Mutating an antibody Fv against a bacterial carbohydrate-binding protein

The target, a bacterial carbohydrate-binding protein: MKETTPDTGGGQDVGGIDSQDWIAFGNVQIPRTGTYLVEYRVATPNNNGKISLDINSGATVLGEIDVPNTGSFASYRTVSHVVQITAGTYQFGLYAVTGGFDLNWWKITQLY

The starting Fv: VH: EVQLQQSGPELVKPGASVKMSCKASGYTFTDFTMHWVKQKPGQGLEWIGYIRPADGYTKYNEKFKGKATLTSDKSSSTAYMELSSLTSEDSAVYYCARRRSMDYWGQGTLVTVSA VL: DIVMTQSPATLSVTPGDRVSLSCRASQSIYSNLHWYRQKSHESPRLLIKYATRLESGIPSRFSGSGSGSDFTLSINSVEPEDVGVYYCQNTGDYPFTFGSGTKLEIK

Predicted complex (target, then binder):
């Protein structure tokens, strides 16, 4: 079930993310070893959010990214980082090292 | 020590409304979402929805839209749930629980709807 | 809604037994699954989060396994205080549905 979000154009919402929440997504097929762009659509008035992206239930951490202050929980921005991933099929985990943000969606795209 | 203290039992008539509370202590109230769960006597658990106390955002199980209204008061670190248009199907224990993995639960509020 | 199916409905055991409780989701929820125990006249208590992660303060005789749609809670040596109803909960998609529970009893 999905609810309308205050994000521009509406959409799906993973919801409010609390510190030390871990949310699994997968199984995602990564067809080629290489560099991937990971994007997160977030909203928060807080300055200290941080996401750690992992595979295989935390066995391998691919990278971390700070969640910036976006002005409010109604003001969404897309933030991104690049990570290296070996070809395979994975369950991805999004771990909130520090929460206090809303996550609308995330996306992974091959760059190289 | 994290604690969630819920308001006492309610005996109410069909058609009425009831508002119950969940007072949080031992942590920063606005740092975590608060979830609500229904348990009818001798039965399982139903997720009602959550509130984000920092800004009052709510998300509901569609089954409870129009039945439950979630609010909170940052100054008193208290979450509230109001149930409207009560029927015998609303007779249950109602719990508040912190965050989606529900690491702390209140003791429950018993609502009994009786003619 | 994702339906969470628990089996067996009731499990009667002797102290010291190893037991396994099953929880099955109607579609994949990956590892977004939590286990609770509810003792008589008490609120539920979190035991295992995200399918496999033992909550702080929970005895190590409890463990969780599985991902996707099939999950197991194991107790490697049941103790009398483990009596209660065990629930699994989906947080992979809204609404966050619970299973119907497994009642654990001592013979």
């Amino acid at each position: 079930m999905k609810e309308t979000t205050p994000d521009t154009g509406g959409g799906q919402d993973v919801g409010g993310i609390d510190s030390q929440d871990w949310i699994a997504f997968g199984n995602v097929q990564i067809p080629r070893t290489g560099t991937y762009l990971v994007e997160y659509r977030v909203a928060t008035p807080n300055n200290n959010g941080k996401i750690s992206l992992d595979i295989n239930s935390g066995a391998t951490v691919l990278g971390e990214i700070d969640v910036p202050n976006t002005g409010s929980f109604a003001s969404y921005r897309t933030v991104s980082h690049v990570v290296q991933i070996t070809a395979g099929t994975y369950q991805f985990g999004l771990y909130a090292v520090t929460g206090g943000f809303d996550l609308n969606w995330w996306k992974i795209t091959q760059l190289y | 020590e994290v604690q969630l203290q819920q308001s006492g039992p309610e005996l109410v008539k069909p058609g009425a409304s009831v508002k119950m509370s969940c007072k949080a202590s031992g942590y920063t109230f606005t740092d975590f979402t608060m979830h609500w769960v229904k348990q009818k006597p001798g039965q399982g658990l139903e997720w009602i929805g959550y509130i984000r106390p920092a800004d009052g955002y709510t998300k509901y199980n569609e089954k409870f839209k129009g039945k439950a209204t979630l609010t909170s008061d940052k100054s008193s670190s208290t979450a509230y749930m109001e149930l409207s248009s009560l029927t015998s199907e609303d007779s249950a224990v109602y719990y508040c629980a912190r965050r989606r993995s529900m690491d702390y639960w209140g003791q429950g509020t018993l609502v009994t709807v009786s003619a | 809604d994702i339906v969470m199916t628990q089996s067996p409905a009731t499990l009667s055991v002797t102290p010291g037994d190893r037991v396994s409780l099953s929880c099955r989701a109607s579609q994949s929820i990956y590892s977004n699954l939590h286990w609770y125990r509810q003792k008589s006249h008490e609120s539920p208590r979190l035991l295992i989060k995200y399918a496999t992660r033992l909550e702080s303060g929970i005895p190590s005789r409890f463990s969780g396994s599985g991902s996707g749609s099939d999950f197991t809670l194991s107790i490697n040596s049941v103790e009398p205080e483990d009596v209660g109803v065990y629930y699994c909960q989906n947080t992979g998609d809204y609404p966050f549905t619970f299973g119907s529970g497994t009642k654990l009893e001592i013979k």

All structures and binding outcomes described here came from computational prediction, not from measurement.

The first candidate carried H:Tyr57Glu, and predicted binding was improved. (H: and L: mark the antibody's heavy and light chains, each numbered sequentially; unprefixed residues are the target's.) The tyrosine had hydrogen-bonded to Glu3, whereas the glutamate sat near the like-charged Asp102, which hardly explained a gain. The benefit may have been indirect, as H:Thr33 and H:Tyr50 now packed against Gly16. This candidate became the incumbent, the best design so far.

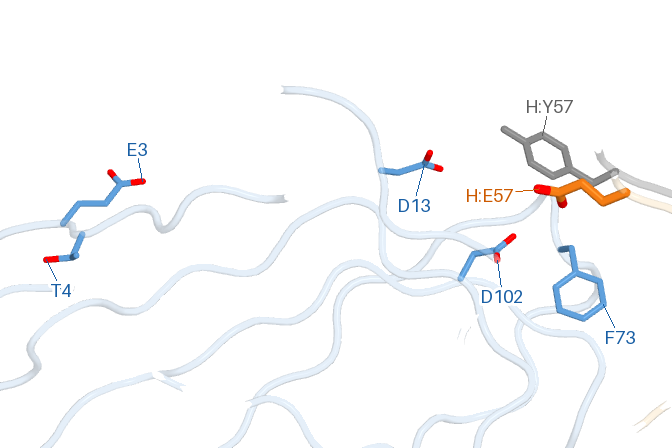
H:Tyr57Glu with Glu3 and Asp102, the old side chain in gray, the new in orange and target residues in blue. In every panel, a dashed line is a polar contact in that particular model; some don't hold up in repeat predictions, and the text doesn't count them.

L:Tyr30Lys brought a large predicted loss. The tyrosine in CDR-L1 had lain against Phe25, Gly26 and Gln91, and with lysine the complex could not be modelled confidently. A flexible, charged side chain was probably a poor substitute for a flat ring there.

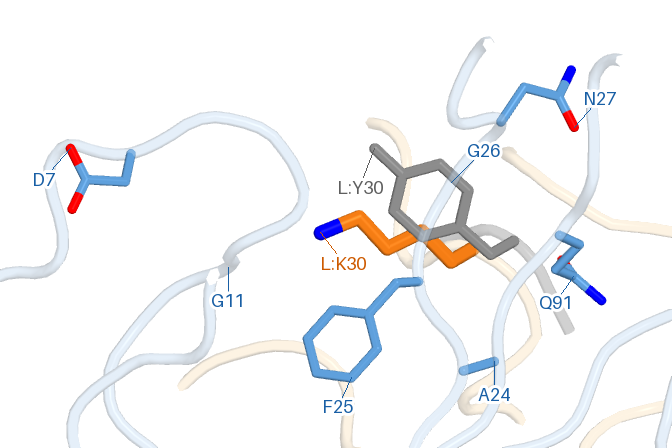
L:Tyr30Lys with Phe25, Gly26 and Gln91.

Predicted binding was improved by L:Tyr50Met together with L:Asp93Thr, and both were carried forward. Methionine gave up the tyrosine's hydrogen bond to the Trp22 backbone but extended its packing from Trp22 to Ile23 and Ala24, as a pliable nonpolar chain can. L:Asp93 had touched Gly9, while the threonine found no lasting partner.

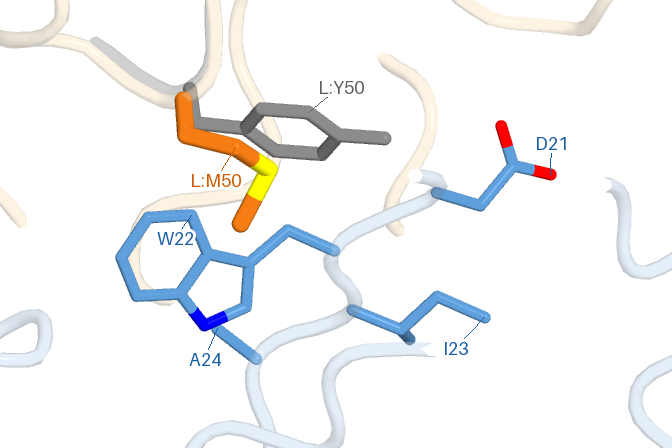
L:Tyr50Met with Trp22, Ile23 and Ala24.

Pairing H:Arg99Asn with L:Tyr30His sharply reduced predicted binding. The arginine had formed a salt bridge with Asp21 and a hydrogen bond to the Ser19 backbone, and the tyrosine had hydrogen-bonded to the Gly26 backbone. No reliable pose emerged, and neither mutation could be blamed alone.

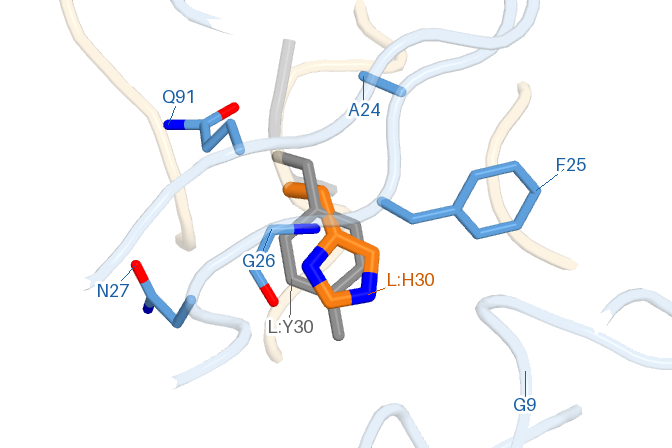
L:Tyr30His with Phe25, Gly26 and Gln91.

H:Thr33Arg with L:Tyr30His gave a predicted loss. Histidine kept the Phe25 and Gly26 contacts but no longer reached Gln91. The arginine formed salt bridges with Asp18 and Asp102, but the threonine's side-chain hydrogen bond to Asp18 was gone and H:Tyr50 let go of Gly16. The new charge pairs apparently did not cover these costs.

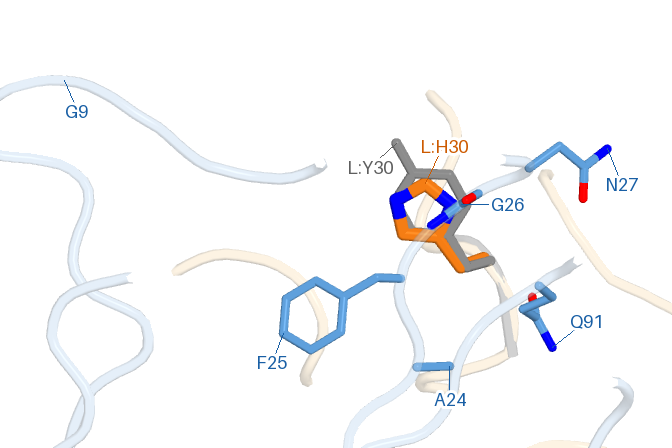
L:Tyr30His with Phe25, Gly26 and Gln91.

The reversion L:Met50Tyr reduced predicted binding. The hydrogen bond to the Trp22 backbone returned, but the packing on Ile23 and Ala24 disappeared. This isolated methionine's contribution and suggested that, in this incumbent, broader nonpolar contact was worth more than the hydrogen bond.

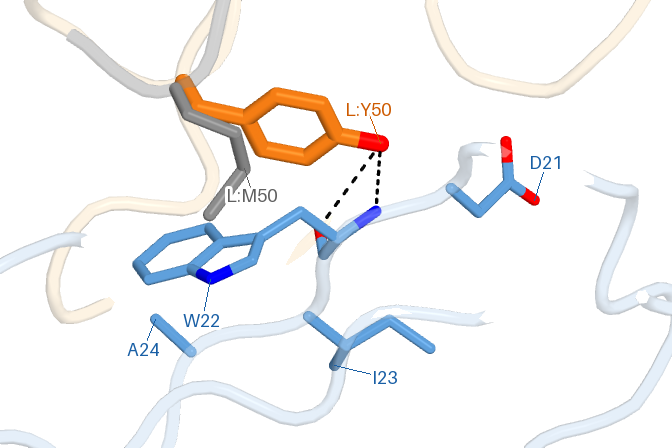
L:Met50Tyr with Trp22, Ile23 and Ala24.

With H:Tyr50Asn and H:Arg99Thr, predicted binding was essentially unchanged, and the incumbent stayed. Asparagine lost the tyrosine's packing and hydrogen bond at Gly16, and threonine only grazed Asp18 and Asp21. New packing of H:Phe32 on Ser19, H:Ala54 on Phe73 and H:Arg100 on Ile23 may have compensated. Evidently neither original side chain was indispensable.

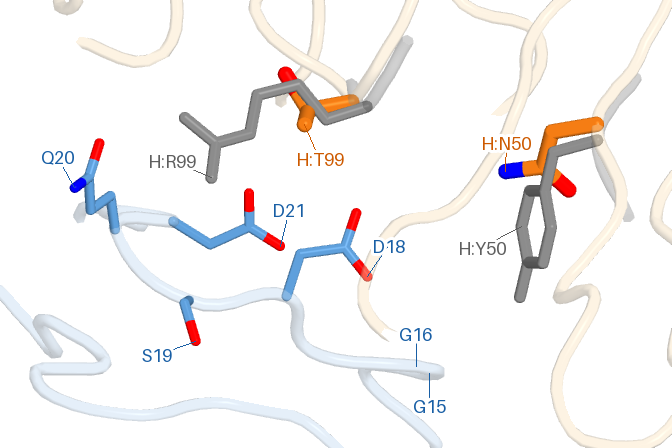
H:Arg99Thr and H:Tyr50Asn with Gly16, Asp18, Ser19 and Asp21.

A predicted loss followed H:Tyr50Ala combined with L:Ser31Thr. Alanine fell short of Gly16, and threonine kept a hydrogen bond to Gln91 but lost the one made through the serine's backbone. Since the previous candidate had tolerated losing that Gly16 contact, the branched threonine may have contributed, though it was not tested alone.

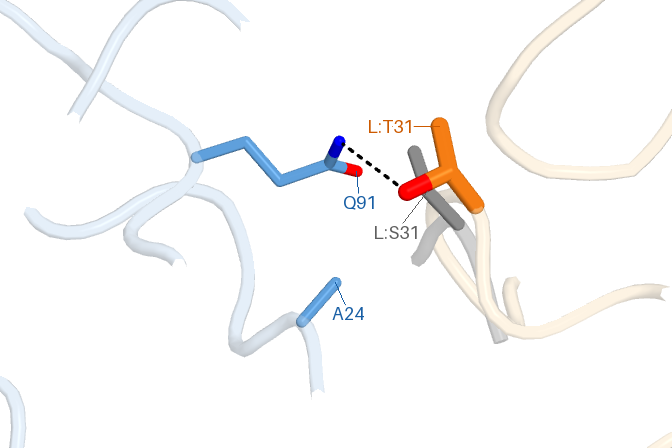
L:Ser31Thr with Ala24 and Gln91.

The candidate bearing H:Arg100Lys and L:Tyr30Trp showed reduced predicted binding. The arginine had bridged to Asp21 and hydrogen-bonded to the Gly15 backbone, while lysine merely brushed the target, perhaps because charge alone could not replace the guanidinium's reach and bonding geometry. Tryptophan added packing on Ala24 but lost the Gly26 hydrogen bond, so either mutation could have mattered.

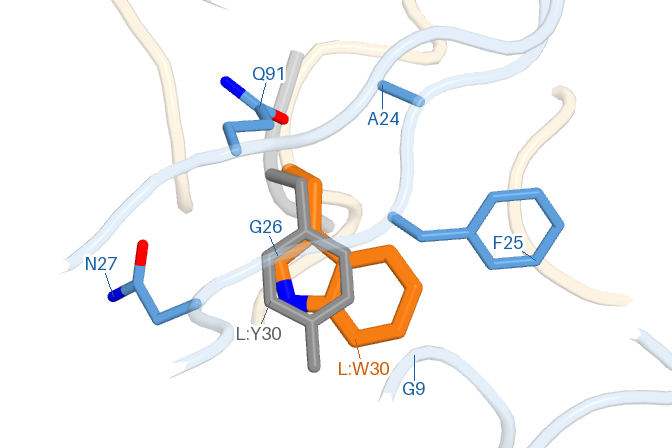
L:Tyr30Trp with Ala24, Phe25, Gly26 and Gln91.

L:Ser31Lys plus L:Thr93Leu produced a large predicted loss. The Fv adopted a different pose, in which the serine's hydrogen bonds to Gln91 were gone, lysine had no steady partner, and leucine packed on Ser72 where threonine had been free. That new contact probably reflected the displacement more than a useful fit.

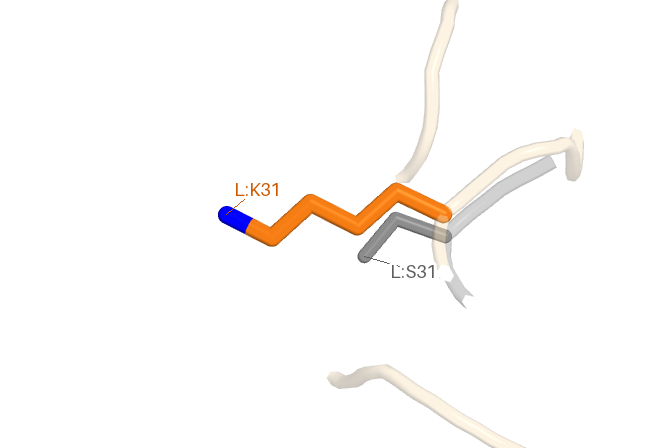
L:Ser31Lys, with the old binder laid onto the new pose and no target residue close enough to draw.

Predicted binding was reduced by H:Arg52His with L:Met50Ile. Histidine still packed on Phe73 and added Gly16, but a hydrogen bond replaced the salt bridge to Asp102. The branched isoleucine touched only Trp22, losing Ile23 and Ala24, and H:Arg100 lost its salt bridge to Asp21. The cost could not be apportioned.

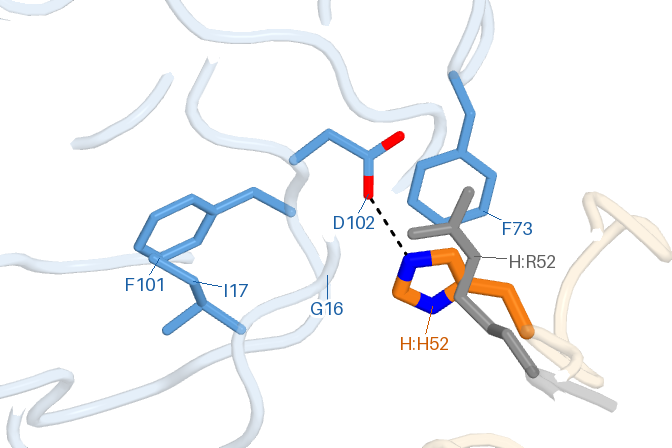
H:Arg52His with Gly16, Phe73 and Asp102.

H:Arg52Trp and L:Thr91Tyr yielded a predicted gain and entered the incumbent. Tryptophan also traded the Asp102 salt bridge for a hydrogen bond, but its broad indole packed on Gly16, Ile17, Gly100 and Phe101 as well as Phe73, and nearby H:Asp55 gained a hydrogen bond to the Phe73 backbone. L:Tyr91 hydrogen-bonded to the Trp22 backbone, where threonine had made no steady contact. Both plausibly helped, but neither was isolated.

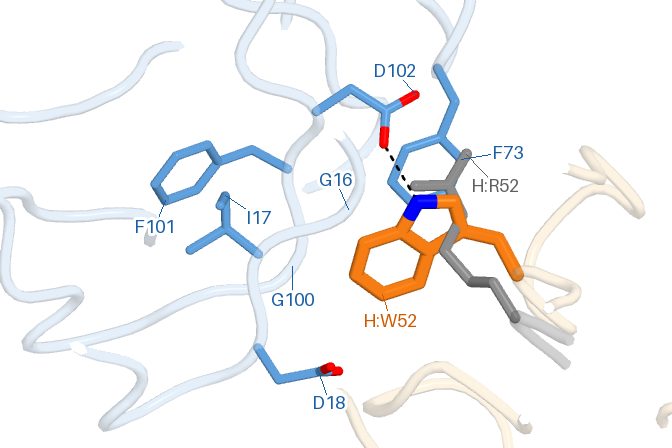
H:Arg52Trp with Gly16, Ile17, Phe73, Gly100, Phe101 and Asp102.

On this background, L:Met50Tyr left predicted binding about the same, and methionine was retained. It had by now been touching only Trp22, a contact that tyrosine kept while adding a hydrogen bond to the Gln20 backbone. Methionine's earlier advantage seemed to have depended on reaching Ile23 and Ala24.

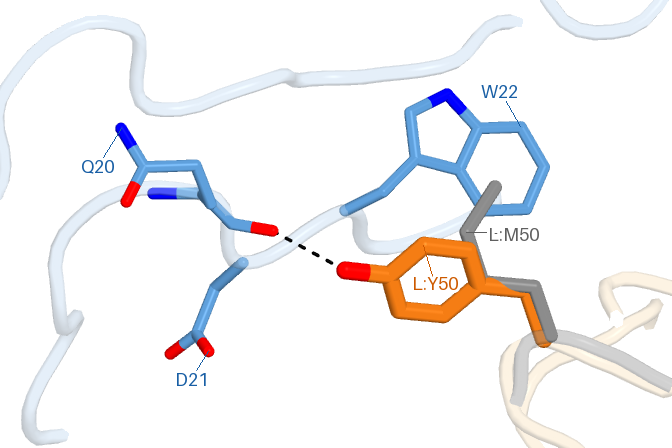
L:Met50Tyr with Gln20, Asp21 and Trp22.

H:Tyr50Trp greatly reduced predicted binding. Packing on Gly15 and Gly16 replaced the hydrogen bond to the Gly16 backbone, while H:Trp52 lost Phe101 and Asp102 and H:Asp55 lost its bond to Phe73. Smaller residues here had done less harm in earlier pairs, so the extra bulk probably crowded the neighboring CDR-H2 contacts.

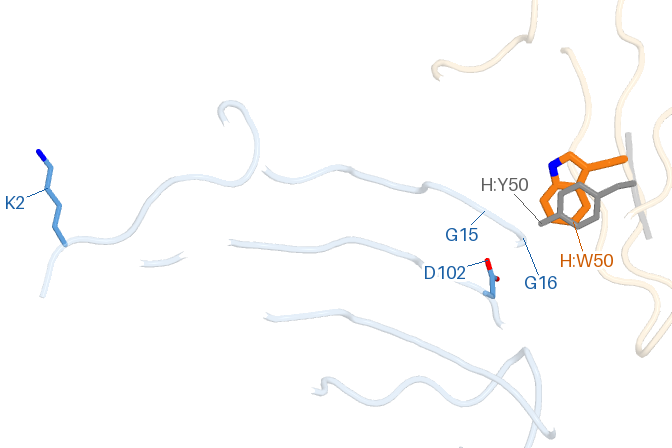
H:Tyr50Trp with Gly15, Gly16 and Asp102.

A large predicted loss came with L:Asn32Arg. The asparagine had packed on Ala24 and hydrogen-bonded to its backbone, and the mutant could not be placed with confidence. A site so close to the target's strand likely had no room for a long, charged side chain.

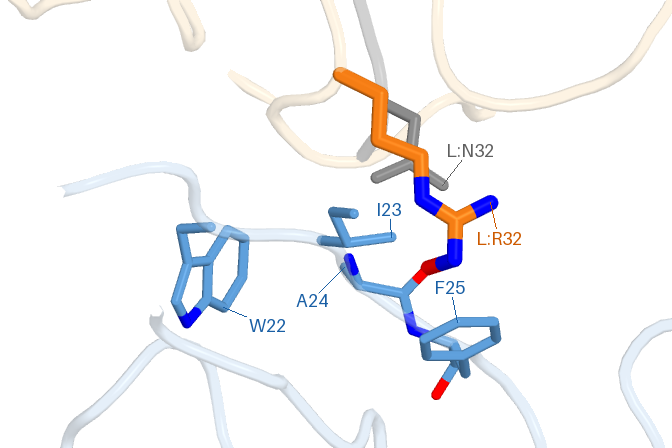
L:Asn32Arg with Trp22, Ile23, Ala24 and Phe25.

When H:Trp52Tyr was combined with H:Arg99Tyr, predicted binding fell steeply. The pair removed both the indole lying against Phe73 and Phe101 and the arginine bridging to Asp21. With no dependable pose, it remained unclear whether the smaller ring at H:52, the rigid one at H:99, or both were responsible.

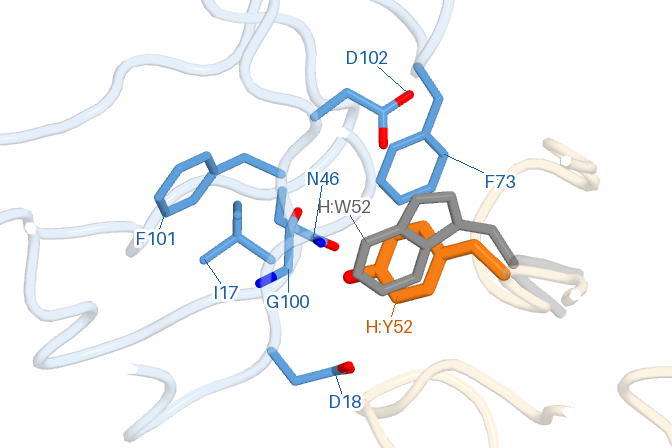
H:Trp52Tyr with Ile17, Phe73, Phe101 and Asp102, the variant laid onto the earlier design's pose.

L:Met50Tyr with L:Thr93His made no appreciable difference to predicted binding, and neither was kept. Tyrosine again preserved the Trp22 packing and bonded to the Gln20 backbone. Histidine, like threonine, had no steady target contact, consistent with L:93 contributing little directly.

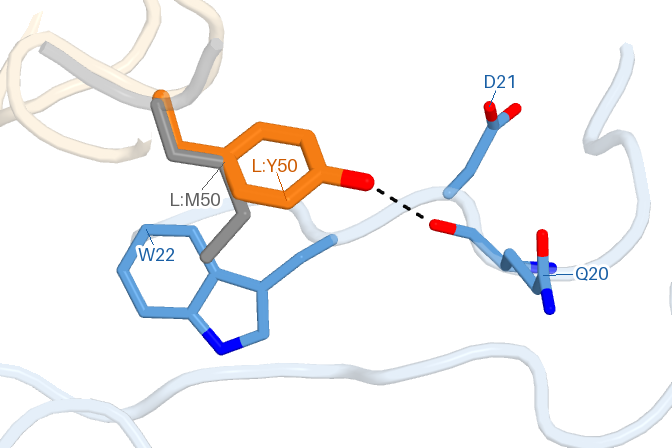
L:Met50Tyr with Gln20, Asp21 and Trp22.

The best design overall carried H:Arg52Trp, H:Tyr57Glu, L:Tyr50Met, L:Thr91Tyr and L:Asp93Thr. Its interface was confidently modelled, and its predicted binding was greatly improved over the start.

Its sequence: VH: EVQLQQSGPELVKPGASVKMSCKASGYTFTDFTMHWVKQKPGQGLEWIGYIWPADGETKYNEKFKGKATLTSDKSSSTAYMELSSLTSEDSAVYYCARRRSMDYWGQGTLVTVSA VL: DIVMTQSPATLSVTPGDRVSLSCRASQSIYSNLHWYRQKSHESPRLLIKMATRLESGIPSRFSGSGSGSDFTLSINSVEPEDVGVYYCQNYGTYPFTFGSGTKLEIK

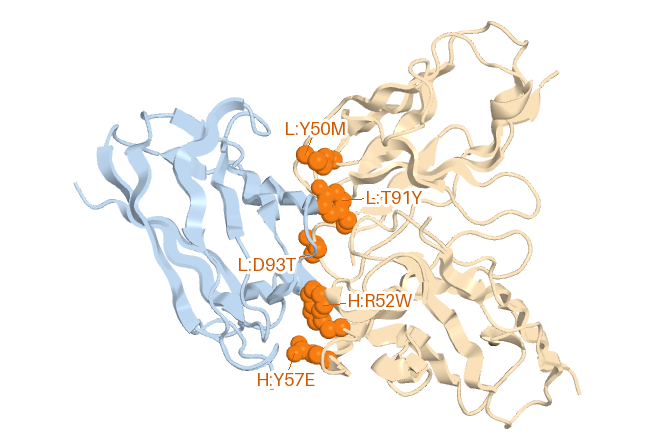
The final complex, with the target in pale blue, the binder in pale orange and side chains that differ from the start as orange spheres.

Taken together, the predictions favored side chains that packed closely on this target and hydrogen-bonded to its exposed backbone. On the heavy chain, that meant tryptophan at H:52 against Ile17, Phe73 and Phe101, with nothing larger than tyrosine at H:50. They also favored glutamate over tyrosine at H:57, for unclear reasons, and designs keeping threonine at H:33 and arginine at H:100 beside Asp18 and Asp21. H:Arg99 bridged to Asp21 but was replaceable in one pairing.

Along the target's Trp22 to Gly26 stretch, the preferred set was tyrosine at L:30 and L:91, with small polar residues at L:31, facing Gln91, and L:32, facing Ala24. Methionine or tyrosine served at L:50 once H:Trp52 and L:Tyr91 were present. The changes to avoid were long, positively charged residues at L:30 to L:32, which each time accompanied a lost or shifted pose, and extra bulk at H:50. Although the site was acidic, the predictions gave no reason to add positive charge at the expense of fit.